# A minibinder at an arginine-bearing loop of formamidopyrimidine-DNA glycosylase

An arginine on a surface loop marks this site on formamidopyrimidine-DNA glycosylase, a DNA repair enzyme, here from Pseudomonadota. Its side chain offers a 64-residue minibinder a positive charge, hydrogen-bond donors and a flat face to lie against. All structures and binding effects here are inferred by computation rather than observed.

Target sequence: MPELPEIEIIKKSLVKMLINTKIIKIKINNRNLRYKIPPQFSKNLIGQKILKISRRSKYLIFHFKKKILLAHMGMSGKLVFTKLNEKKIYKTSFYYNLNLLKKHNHIYFKFNNGLKLIYNDVRRFGFFKLYNNEKLNKINFLKKLGPEPFSKSFNLIYFTNFTKNRETKIKNLLMDQSFVSGIGNIYSNEALFMSKIAPLRKSRSLNSVEIKRLILNIKKILKFSILKGGSSIKDFKNTAGKKGVFQEFFNVYGRNNKKCSRISCNGKIYKIKISGRSSYYCDSCQT

Starting binder: MFDEDDAEELKYLIDRAVDDNNEEARRILISMFKKDKDKLRERLSEIYNEDVVEHIMEFLESLL

Co-folded model of the target and the binder:
Amino acid sequence: MPELPEIEIIKKSLVKMLINTKIIKIKINNRNLRYKIPPQFSKNLIGQKILKISRRSKYLIFHFKKKILLAHMGMSGKLVFTKLNEKKIYKTSFYYNLNLLKKHNHIYFKFNNGLKLIYNDVRRFGFFKLYNNEKLNKINFLKKLGPEPFSKSFNLIYFTNFTKNRETKIKNLLMDQSFVSGIGNIYSNEALFMSKIAPLRKSRSLNSVEIKRLILNIKKILKFSILKGGSSIKDFKNTAGKKGVFQEFFNVYGRNNKKCSRISCNGKIYKIKISGRSSYYCDSCQT
Amino acid sequence: MFDEDDAEELKYLIDRAVDDNNEEARRILISMFKKDKDKLRERLSEIYNEDVVEHIMEFLESLL
């Protein structure tokens, strides 16, 4: 499941290639995604110019003159480019298993700059929804999201006020998009390791020093992932099929039974299950 | 009675629970799953295609 860094990289790729371009044709092979693509979808978008592309949490937002197109990649959604006269595929983000079977190509967008954007989704759990642009602040998918992790609103005061009376385990809280948006299982594990905080800690038990450190490390790991993920896309174009370099930078995620990566630590990484999710931590470093 | 308003509420709960890891939405859906999972599957099948319904049911089971 993509988290904020992967979606940010998609957004950056789309901005680079599609800003100020016009949709000239839409082909829909399968309308039955998480939400059925309505009959008027093509009519409302053909002839429209993309004025802005933004990201909120794990959502992509395409801004047109009168419309907004909200997109979510679900579990397995991928966006790729081709040129109209070429078979070569250009990736928009970090995709490990880029096995793009044509049967999973559900929507094709053709642009006046000669590009085609293809939505591929094996599980069809992604979706696209149209709204009038004045409804942006009223979209239910976006209304209850917590602050972006990079925003000034995600600070010590906010974190402390949110957590002071909460029994919720800190690992689960970090993954709850109503607290802070864009963090999932990978980056919650990594941020907690960097902060030396055990994943089972009750949220209310964190003191101000721990909270300040956790906020800082959340911002650090997400920025690092965006940077390295962007580099991996560049290298990936030149060395098709190569696994992402970013997985080699994980301190704990997927590293159960391995030595702790912290030089001064002789501990090892344990795997436990918290609310149906695998959590990885060093019980020597994280308290 | 399962009507259009109930369907919209269920869609909202699914989106919050699956996409947003929202604790309250997950708790409500787990309660519905434990009470009568066959009925929940039937309601989801009125809203979503078969592949999506299976994914949602597997997801909710994984939270137990």
């Amino acid at each position: 499941m993509p988290e904020l860094p992967e979606i940010e990289i998609i957004k950056k790729s789309l901005v680079k290639m599609l800003i100020n371009t016009k949709i000239i044709k839409i082909k829909i092979n399968n309308r039955n995604l998480r939400y059925k693509i309505p009959p008027q979808f093509s009519k409302n978008l053909i002839g429209q110019k993309i004025l802005k592309i933004s990201r909120r949490s794990k959502y992509l937002i395409f801004h047109f003159k009168k419309k907004i197109l909200l997109a979510h990649m679900g579990m397995s959604g991928k966006l790729v480019f081709t040129k109209l006269n070429e078979k070569k595929i250009y990736k928009t983000s970090f995709y490990y298993n880029l096995n793009l079977l044509k049967k999973h190509n559900h929507i094709y967008f053709k642009f006046n700059n000669g590009l085609k954007l293809i939505y591929n989704d094996v599980r069809r759990f992604g979706f696209f929804k149209l709204y009038n642009n004045e409804k942006l602040n009223k979209i239910n998918f976006l209304k209850k999201l917590g602050p972006e992790p990079f925003s000034k609103s995600f600070n010590l005061i906010y974190f402390t006020n949110f957590t002071k009376n909460r029994e919720t385990k800190i690992k689960n809280l970090l993954m709850d998009q109503s607290f802070v948006s864009g963090i999932g299982n990978i980056y919650s594990n990594e941020a907690l390791f960097m902060s030396k905080i055990a994943p089972l800690r009750k949220s209310r038990s964190l003191n101000s020093v721990e909270i300040k450190r956790l906020i800082l490390n959340i911002k650090k790991i997400l920025k690092f992932s965006i940077l390295k993920g962007g580099s991996s896309i560049k290298d990936f174009k030149n060395t098709a099929g190569k696994k992402g370099v970013f997985q080699e930078f994980f301190n704990v995620y997927g590293r159960n039974n391995k030595k702790c990566s912290r030089i001064s630590c002789n501990g090892k990484i344990y795997k436990i299950k918290i609310s149906g999710r695998s959590s990885y931590y060093c019980d020597s470093c994280q308290t | 009675m399962f009507d259009e308003d109930d369907a919209e509420e269920l869609k909202y709960l699914i989106d919050r629970a699956v996409d947003d890891n929202n604790e309250e939405a997950r708790r409500i859906l787990i309660s519905m799953f434990k009470k009568d999972k066959d009925k929940l599957r039937e309601r989801l099948s009125e809203i979503y295609n078969e592949d999506v319904v299976e994914h949602i049911m597997e997801f909710l089971e994984s939270l137990l």

The binder's first helix meets the target's Arg34, Tyr35, Phe141 and Lys144, and the turn after it reaches Met175 and Gln177. Its fourth helix lies against the target's Arg34, Arg124 and Phe125. Each design is made from, and compared with, the best so far, called the baseline. Substitutions always refer to the binder.

## The end of helix 1 and its turn

The binder is first changed by Asn21Glu, and the predicted result is weaker binding. Asn21, in the turn, hydrogen-bonds to the backbone of the target's Met175 and rests against that residue. Glutamate is longer and cannot donate a hydrogen bond, which may matter here. The design has no reliable pose, however, so its contacts are unknown.

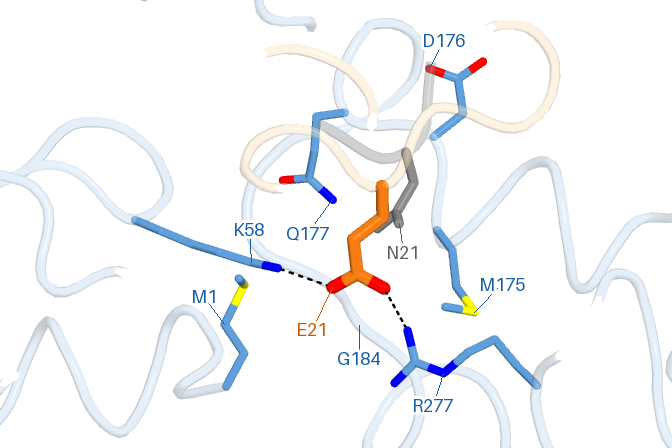
Asn21Glu near the target's Met175, Asp176 and Gln177, with the old side chain gray, the new one orange and target residues blue. In every panel, a dashed line is a polar contact in that particular model; a bond that most other predictions lack is treated as absent in the text.

With Asp19Glu in place, the binder is predicted to bind far worse. Asp19, on helix 1, forms a salt bridge with the target's Arg34 and touches His72. Glutamate keeps the charge but adds a methylene group, and the complex can no longer be modelled with confidence. This suggests that the placement of the carboxylate matters as well as its charge.

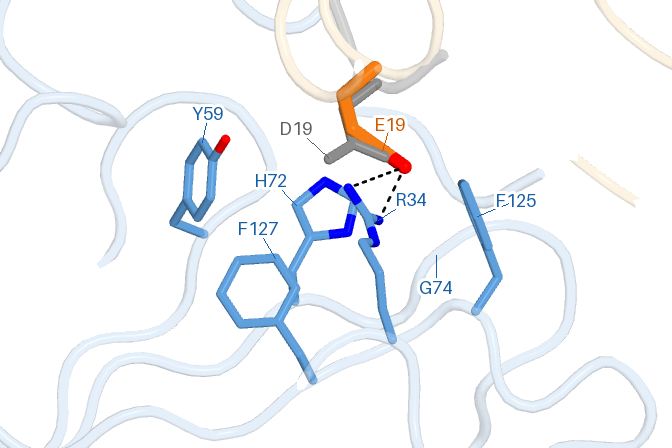
Asp19Glu with the target's Arg34, His72 and Phe125.

Following Asn21His, the target is expected to be bound worse than by the baseline. Histidine can donate a hydrogen bond, yet the binder's placement is again uncertain. Both replacements are larger than asparagine, so the spot beside the target's Met175 may call for a compact amide.

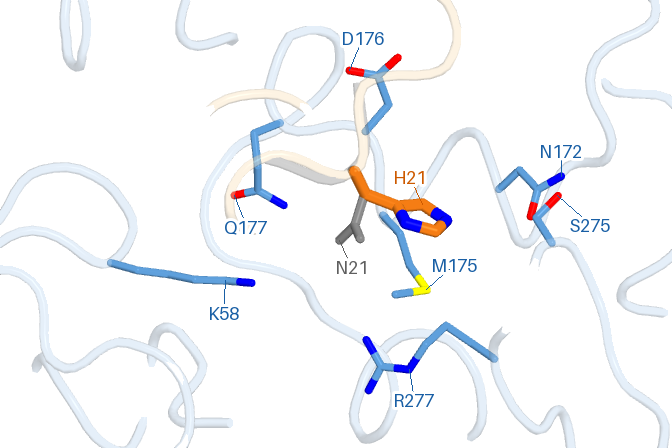
Asn21His with the target's Asn172, Met175 and Gln177.

## Helices 1 and 4 across the site

With Val52Tyr, predicted binding improves greatly. Val52, on helix 4, lies against the target's Arg34 and Phe125, and tyrosine keeps both partners. Its broad ring plausibly covers them better, since aromatic faces pair well with guanidinium groups and other rings.

The surroundings adjust too. The binder's Tyr48 now touches and hydrogen-bonds to the target's Tyr35, and Asn49 bonds to the backbone of the target's Arg124. The binder's Val18 and Ile56 leave Phe125, and Asp19 leaves His72. This design becomes the baseline.

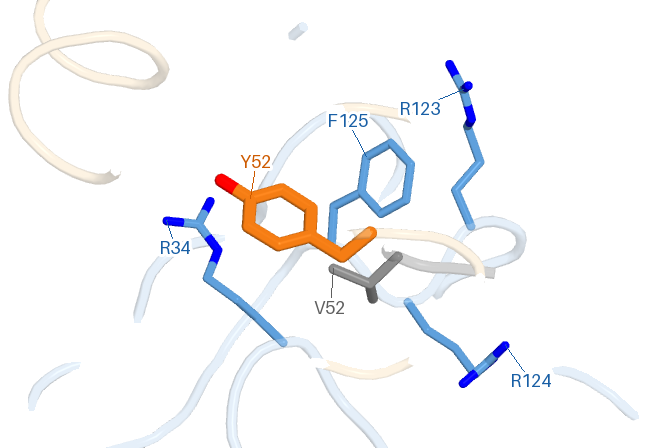
Val52Tyr with the target's Arg34, Arg123, Arg124 and Phe125.

Modelled next, Arg16Leu looks like a downgrade. Arg16, on helix 1, has no consistent partner on the target, whereas leucine settles against the target's Lys144. The contacts do not explain the loss, which is a reminder that an added contact need not be an improvement.

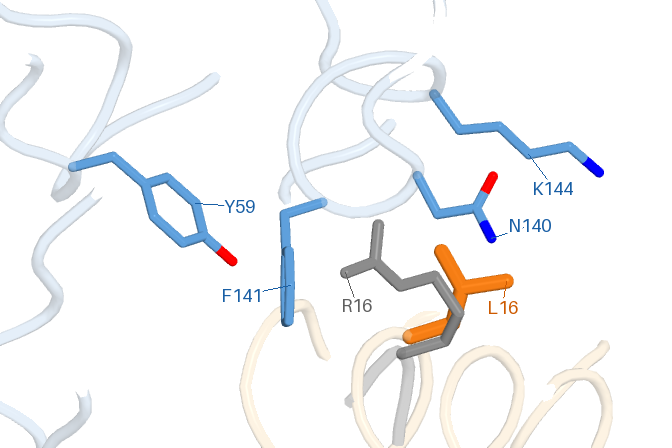
Arg16Leu with the target's Asn140, Phe141 and Lys144.

If Tyr52Met is applied, predicted binding goes down sharply. Methionine still reaches the target's Arg34 and Phe125, so the partners are unchanged. The likely difference is in the quality of the fit, as a flexible chain cannot supply tyrosine's rigid, flat surface or its hydroxyl.

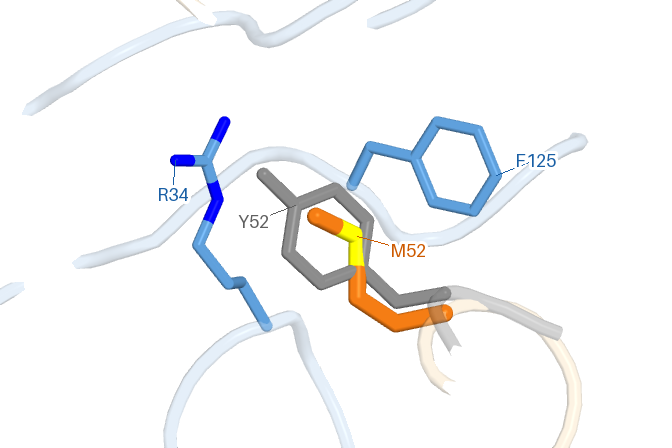
Tyr52Met with the target's Arg34 and Phe125.

## Around the target's Arg34

The binder is changed by Tyr48Asp, and the prediction is impaired binding. Tyr48, in the loop before helix 4, leans on the target's Arg34 and Tyr35 and hydrogen-bonds to the latter. Aspartate only grazes the target's Asn32 and Lys36. The binder's Asn49 also loses its bonds to the backbone of Asn32 and Leu33, and its Tyr12 comes away from Lys144. The ring seems to help seat this loop in a way that a small acid cannot, even beside positive residues.

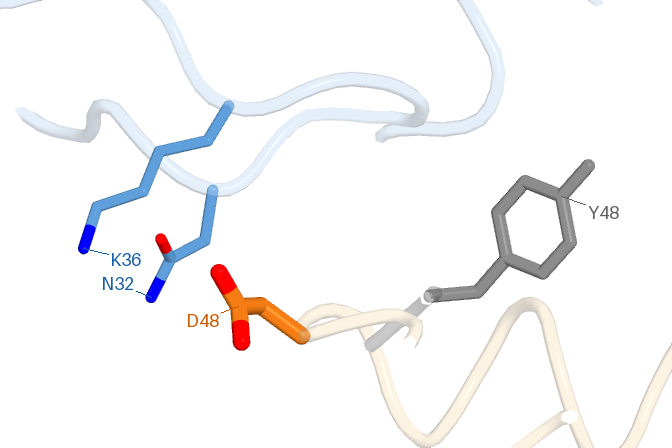
Tyr48Asp with the target's Asn32 and Lys36, the old binder laid onto the new pose.

With Asp19Tyr in place, the binder is expected to bind worse. Tyrosine spreads over the target's Met1, Arg34, His72, Gly74 and Met75, but gives up the salt bridge to Arg34. The hydrogen bonds from the binder's Tyr48 to Tyr35 and from Asn49 to the Arg124 backbone also disappear. Taken with the glutamate result, this points to a short, well-placed acid being worth more here than extra surface.

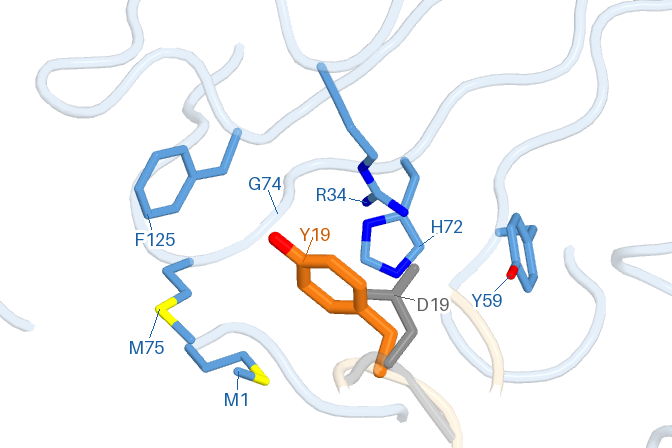
Asp19Tyr with the target's Met1, Arg34, His72, Gly74 and Met75.

Following Tyr52Leu, the target is predicted to be bound far worse than by the baseline. Leucine keeps the target's Phe125 but trades Arg34 for Arg124, and the whole binder shifts. Its Tyr48 loses hold of Arg34 and the hydrogen bond to Tyr35, and its Tyr12 leaves Asn140. Contacts gained by the binder's Asp15, Val18 and Asp19 do not make up for this. As with methionine, hydrophobic bulk appears to be a poor stand-in for tyrosine.

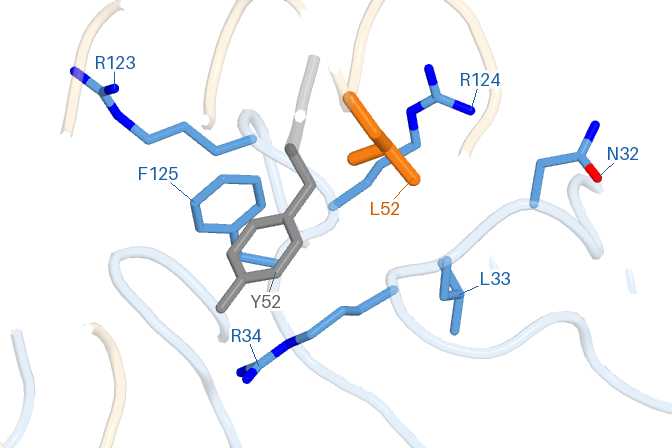
Tyr52Leu with the target's Arg34, Arg124 and Phe125.

## Helix 2 and the approach to Gln177

With Arg26Leu, predicted binding is essentially unaffected. Arg26, on helix 2, only brushes the target's Ser275, and leucine finds no lasting partner. The binder's Asn21 gains a hydrogen bond to the target's Arg277 without evident benefit. Position 26 appears peripheral, and the baseline keeps its arginine.

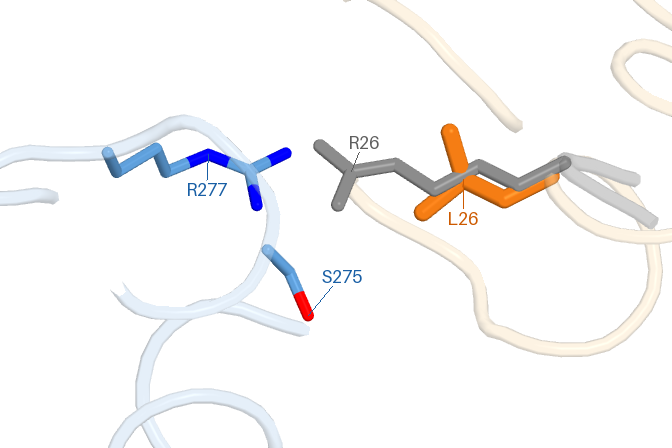
Arg26Leu with the target's Ser275 and Arg277.

Once modelled, Asp20Gly looks like an upgrade. Asp20, at the end of helix 1, sits against the target's Gln177, and the two share a backbone-to-backbone hydrogen bond. Glycine keeps that bond without a side chain. Its conformational freedom may ease the turn out of the helix, letting the binder settle more comfortably.

Farther away, the binder's Ile47 now meets the target's Tyr35, while Asn49 touches Leu33 and forms a backbone-to-backbone bond with Arg34. The hydrogen bond from the binder's Tyr48 to Tyr35 is lost. This design, carrying Val52Tyr + Asp20Gly, becomes the baseline.

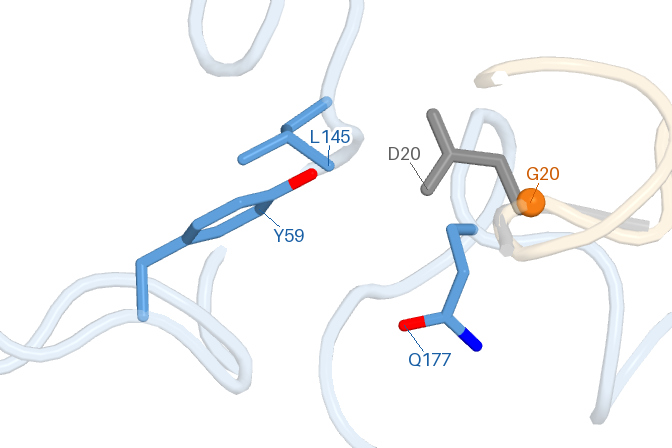
Asp20Gly with the target's Tyr59, Leu145 and Gln177.

## The face of helix 4

If Tyr52Val is applied, restoring the original residue, predicted binding falls steeply. In this baseline, Tyr52 hydrogen-bonds to the target's Arg34 as well as lying against it and Phe125. Valine touches both but cannot make the bond. The binder's Val18 and Ile56 return to Phe125, while Ile47 leaves Tyr35 and Tyr12 leaves Asn140. Tyrosine's modelled advantage therefore holds with either aspartate or glycine at position 20.

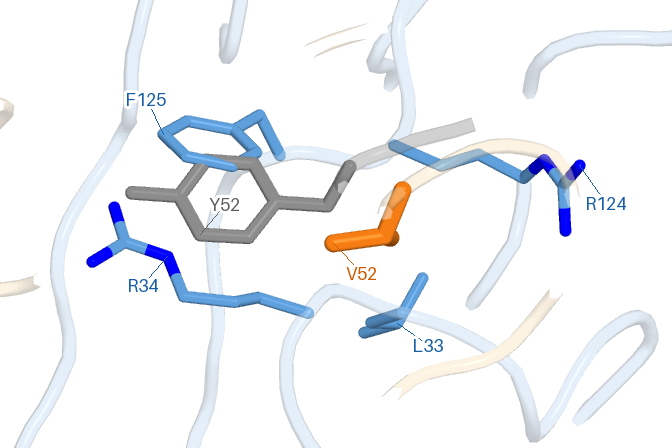
Tyr52Val with the target's Leu33, Arg34, Arg124 and Phe125.

The binder is changed by His55Arg, and weaker binding is predicted. Both side chains lie against the target's Phe125, but with arginine the binder's Asn22 loses its hydrogen bond to the target's Ser178. A compact ring may suit Phe125 better, and a positive charge may be unwelcome near the target's Arg123. The contacts do not settle the cause.

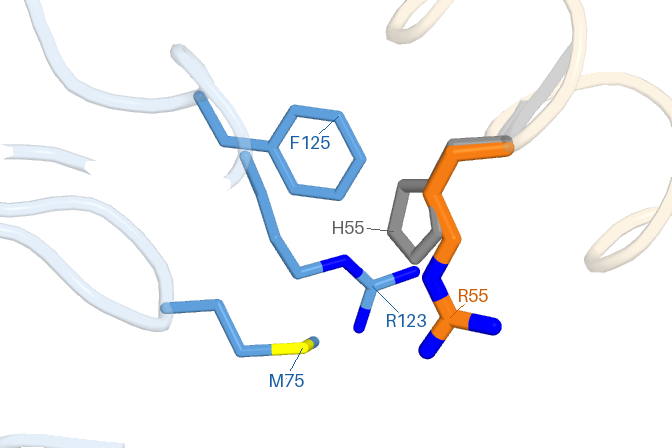
His55Arg with the target's Met75, Arg123 and Phe125.

With Glu50Tyr in place, the binder is expected to bind about the same. Glu50 hydrogen-bonds to the target's Asn32 and forms a salt bridge with Arg124, whereas tyrosine makes no persistent contact. Exposed salt bridges often add little because water competes for both partners, and the binder's Asp51 is also placed to pair with Arg124. The baseline keeps Glu50.

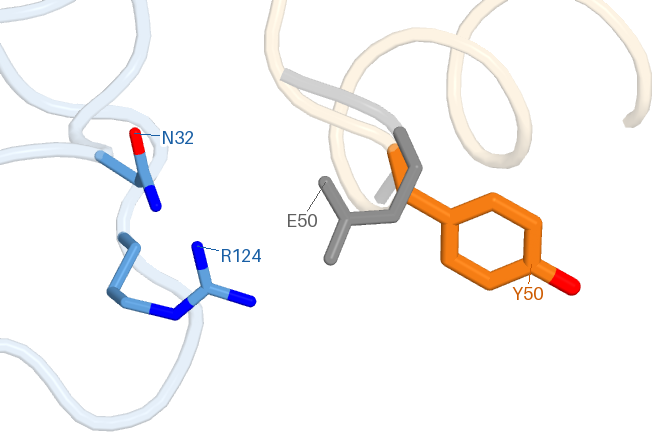
Glu50Tyr with the target's Asn32 and Arg124.

## The start of helix 2

Following Glu23Thr, the target is predicted to be bound about as well as by the baseline. Glu23 hydrogen-bonds to the target's Thr168, while the shorter threonine merely skims Asp176. That bond at the rim seems dispensable, and the substitution is not carried forward.

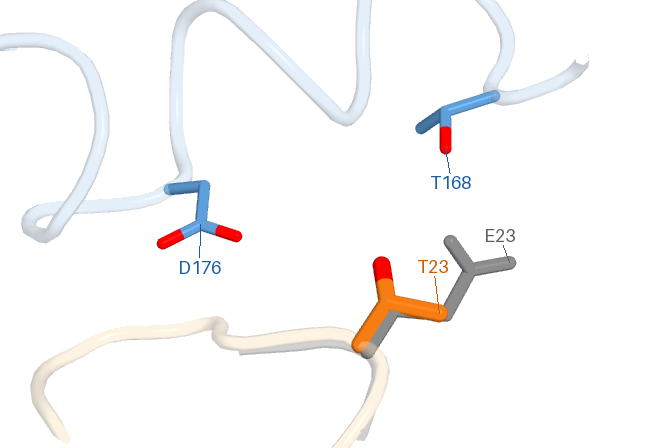
Glu23Thr with the target's Thr168 and Asp176.

## The whole interface

The best design overall is Asp20Gly + Val52Tyr. It is predicted to bind far better than the starting binder, and its interface is modelled with confidence.

Final binder: MFDEDDAEELKYLIDRAVDGNNEEARRILISMFKKDKDKLRERLSEIYNEDYVEHIMEFLESLL

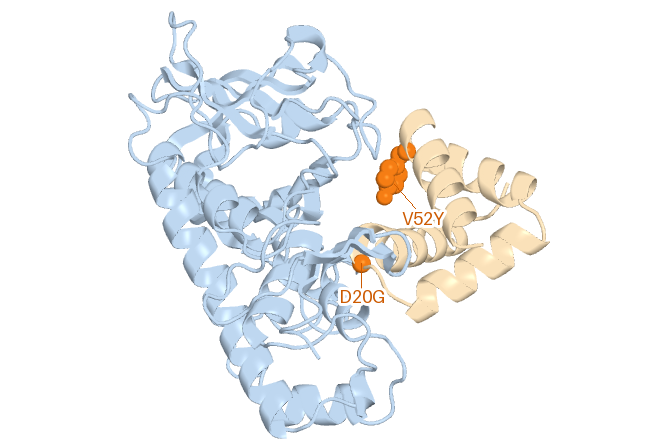
The final complex, with the target pale blue, the binder pale orange and the side chains that differ from the start as orange spheres.

The predictions favor a binder that surrounds the target's Arg34. The strongest preference is for tyrosine at binder position 52, spanning Arg34 and Phe125, where valine, leucine and methionine all fare far worse. Phenylalanine is untested, so the roles of ring and hydroxyl remain unseparated. Position 19 favors a short acid paired with Arg34, position 48 a tyrosine against Arg34 and Tyr35, and position 55 histidine over arginine beside Phe125. Asn49 bonds along the target's backbone, though no design varies it.

At the turn, the predictions favor small residues: glycine at position 20, meeting the target's Gln177 through backbone alone, and asparagine at 21, bonded to the Met175 backbone. Binder positions 23, 26 and 50 each tolerate the one replacement tried. The changes to avoid, by these predictions, are larger side chains at 19 or 21, aliphatic ones at 52, aspartate at 48, arginine at 55 and leucine at 16.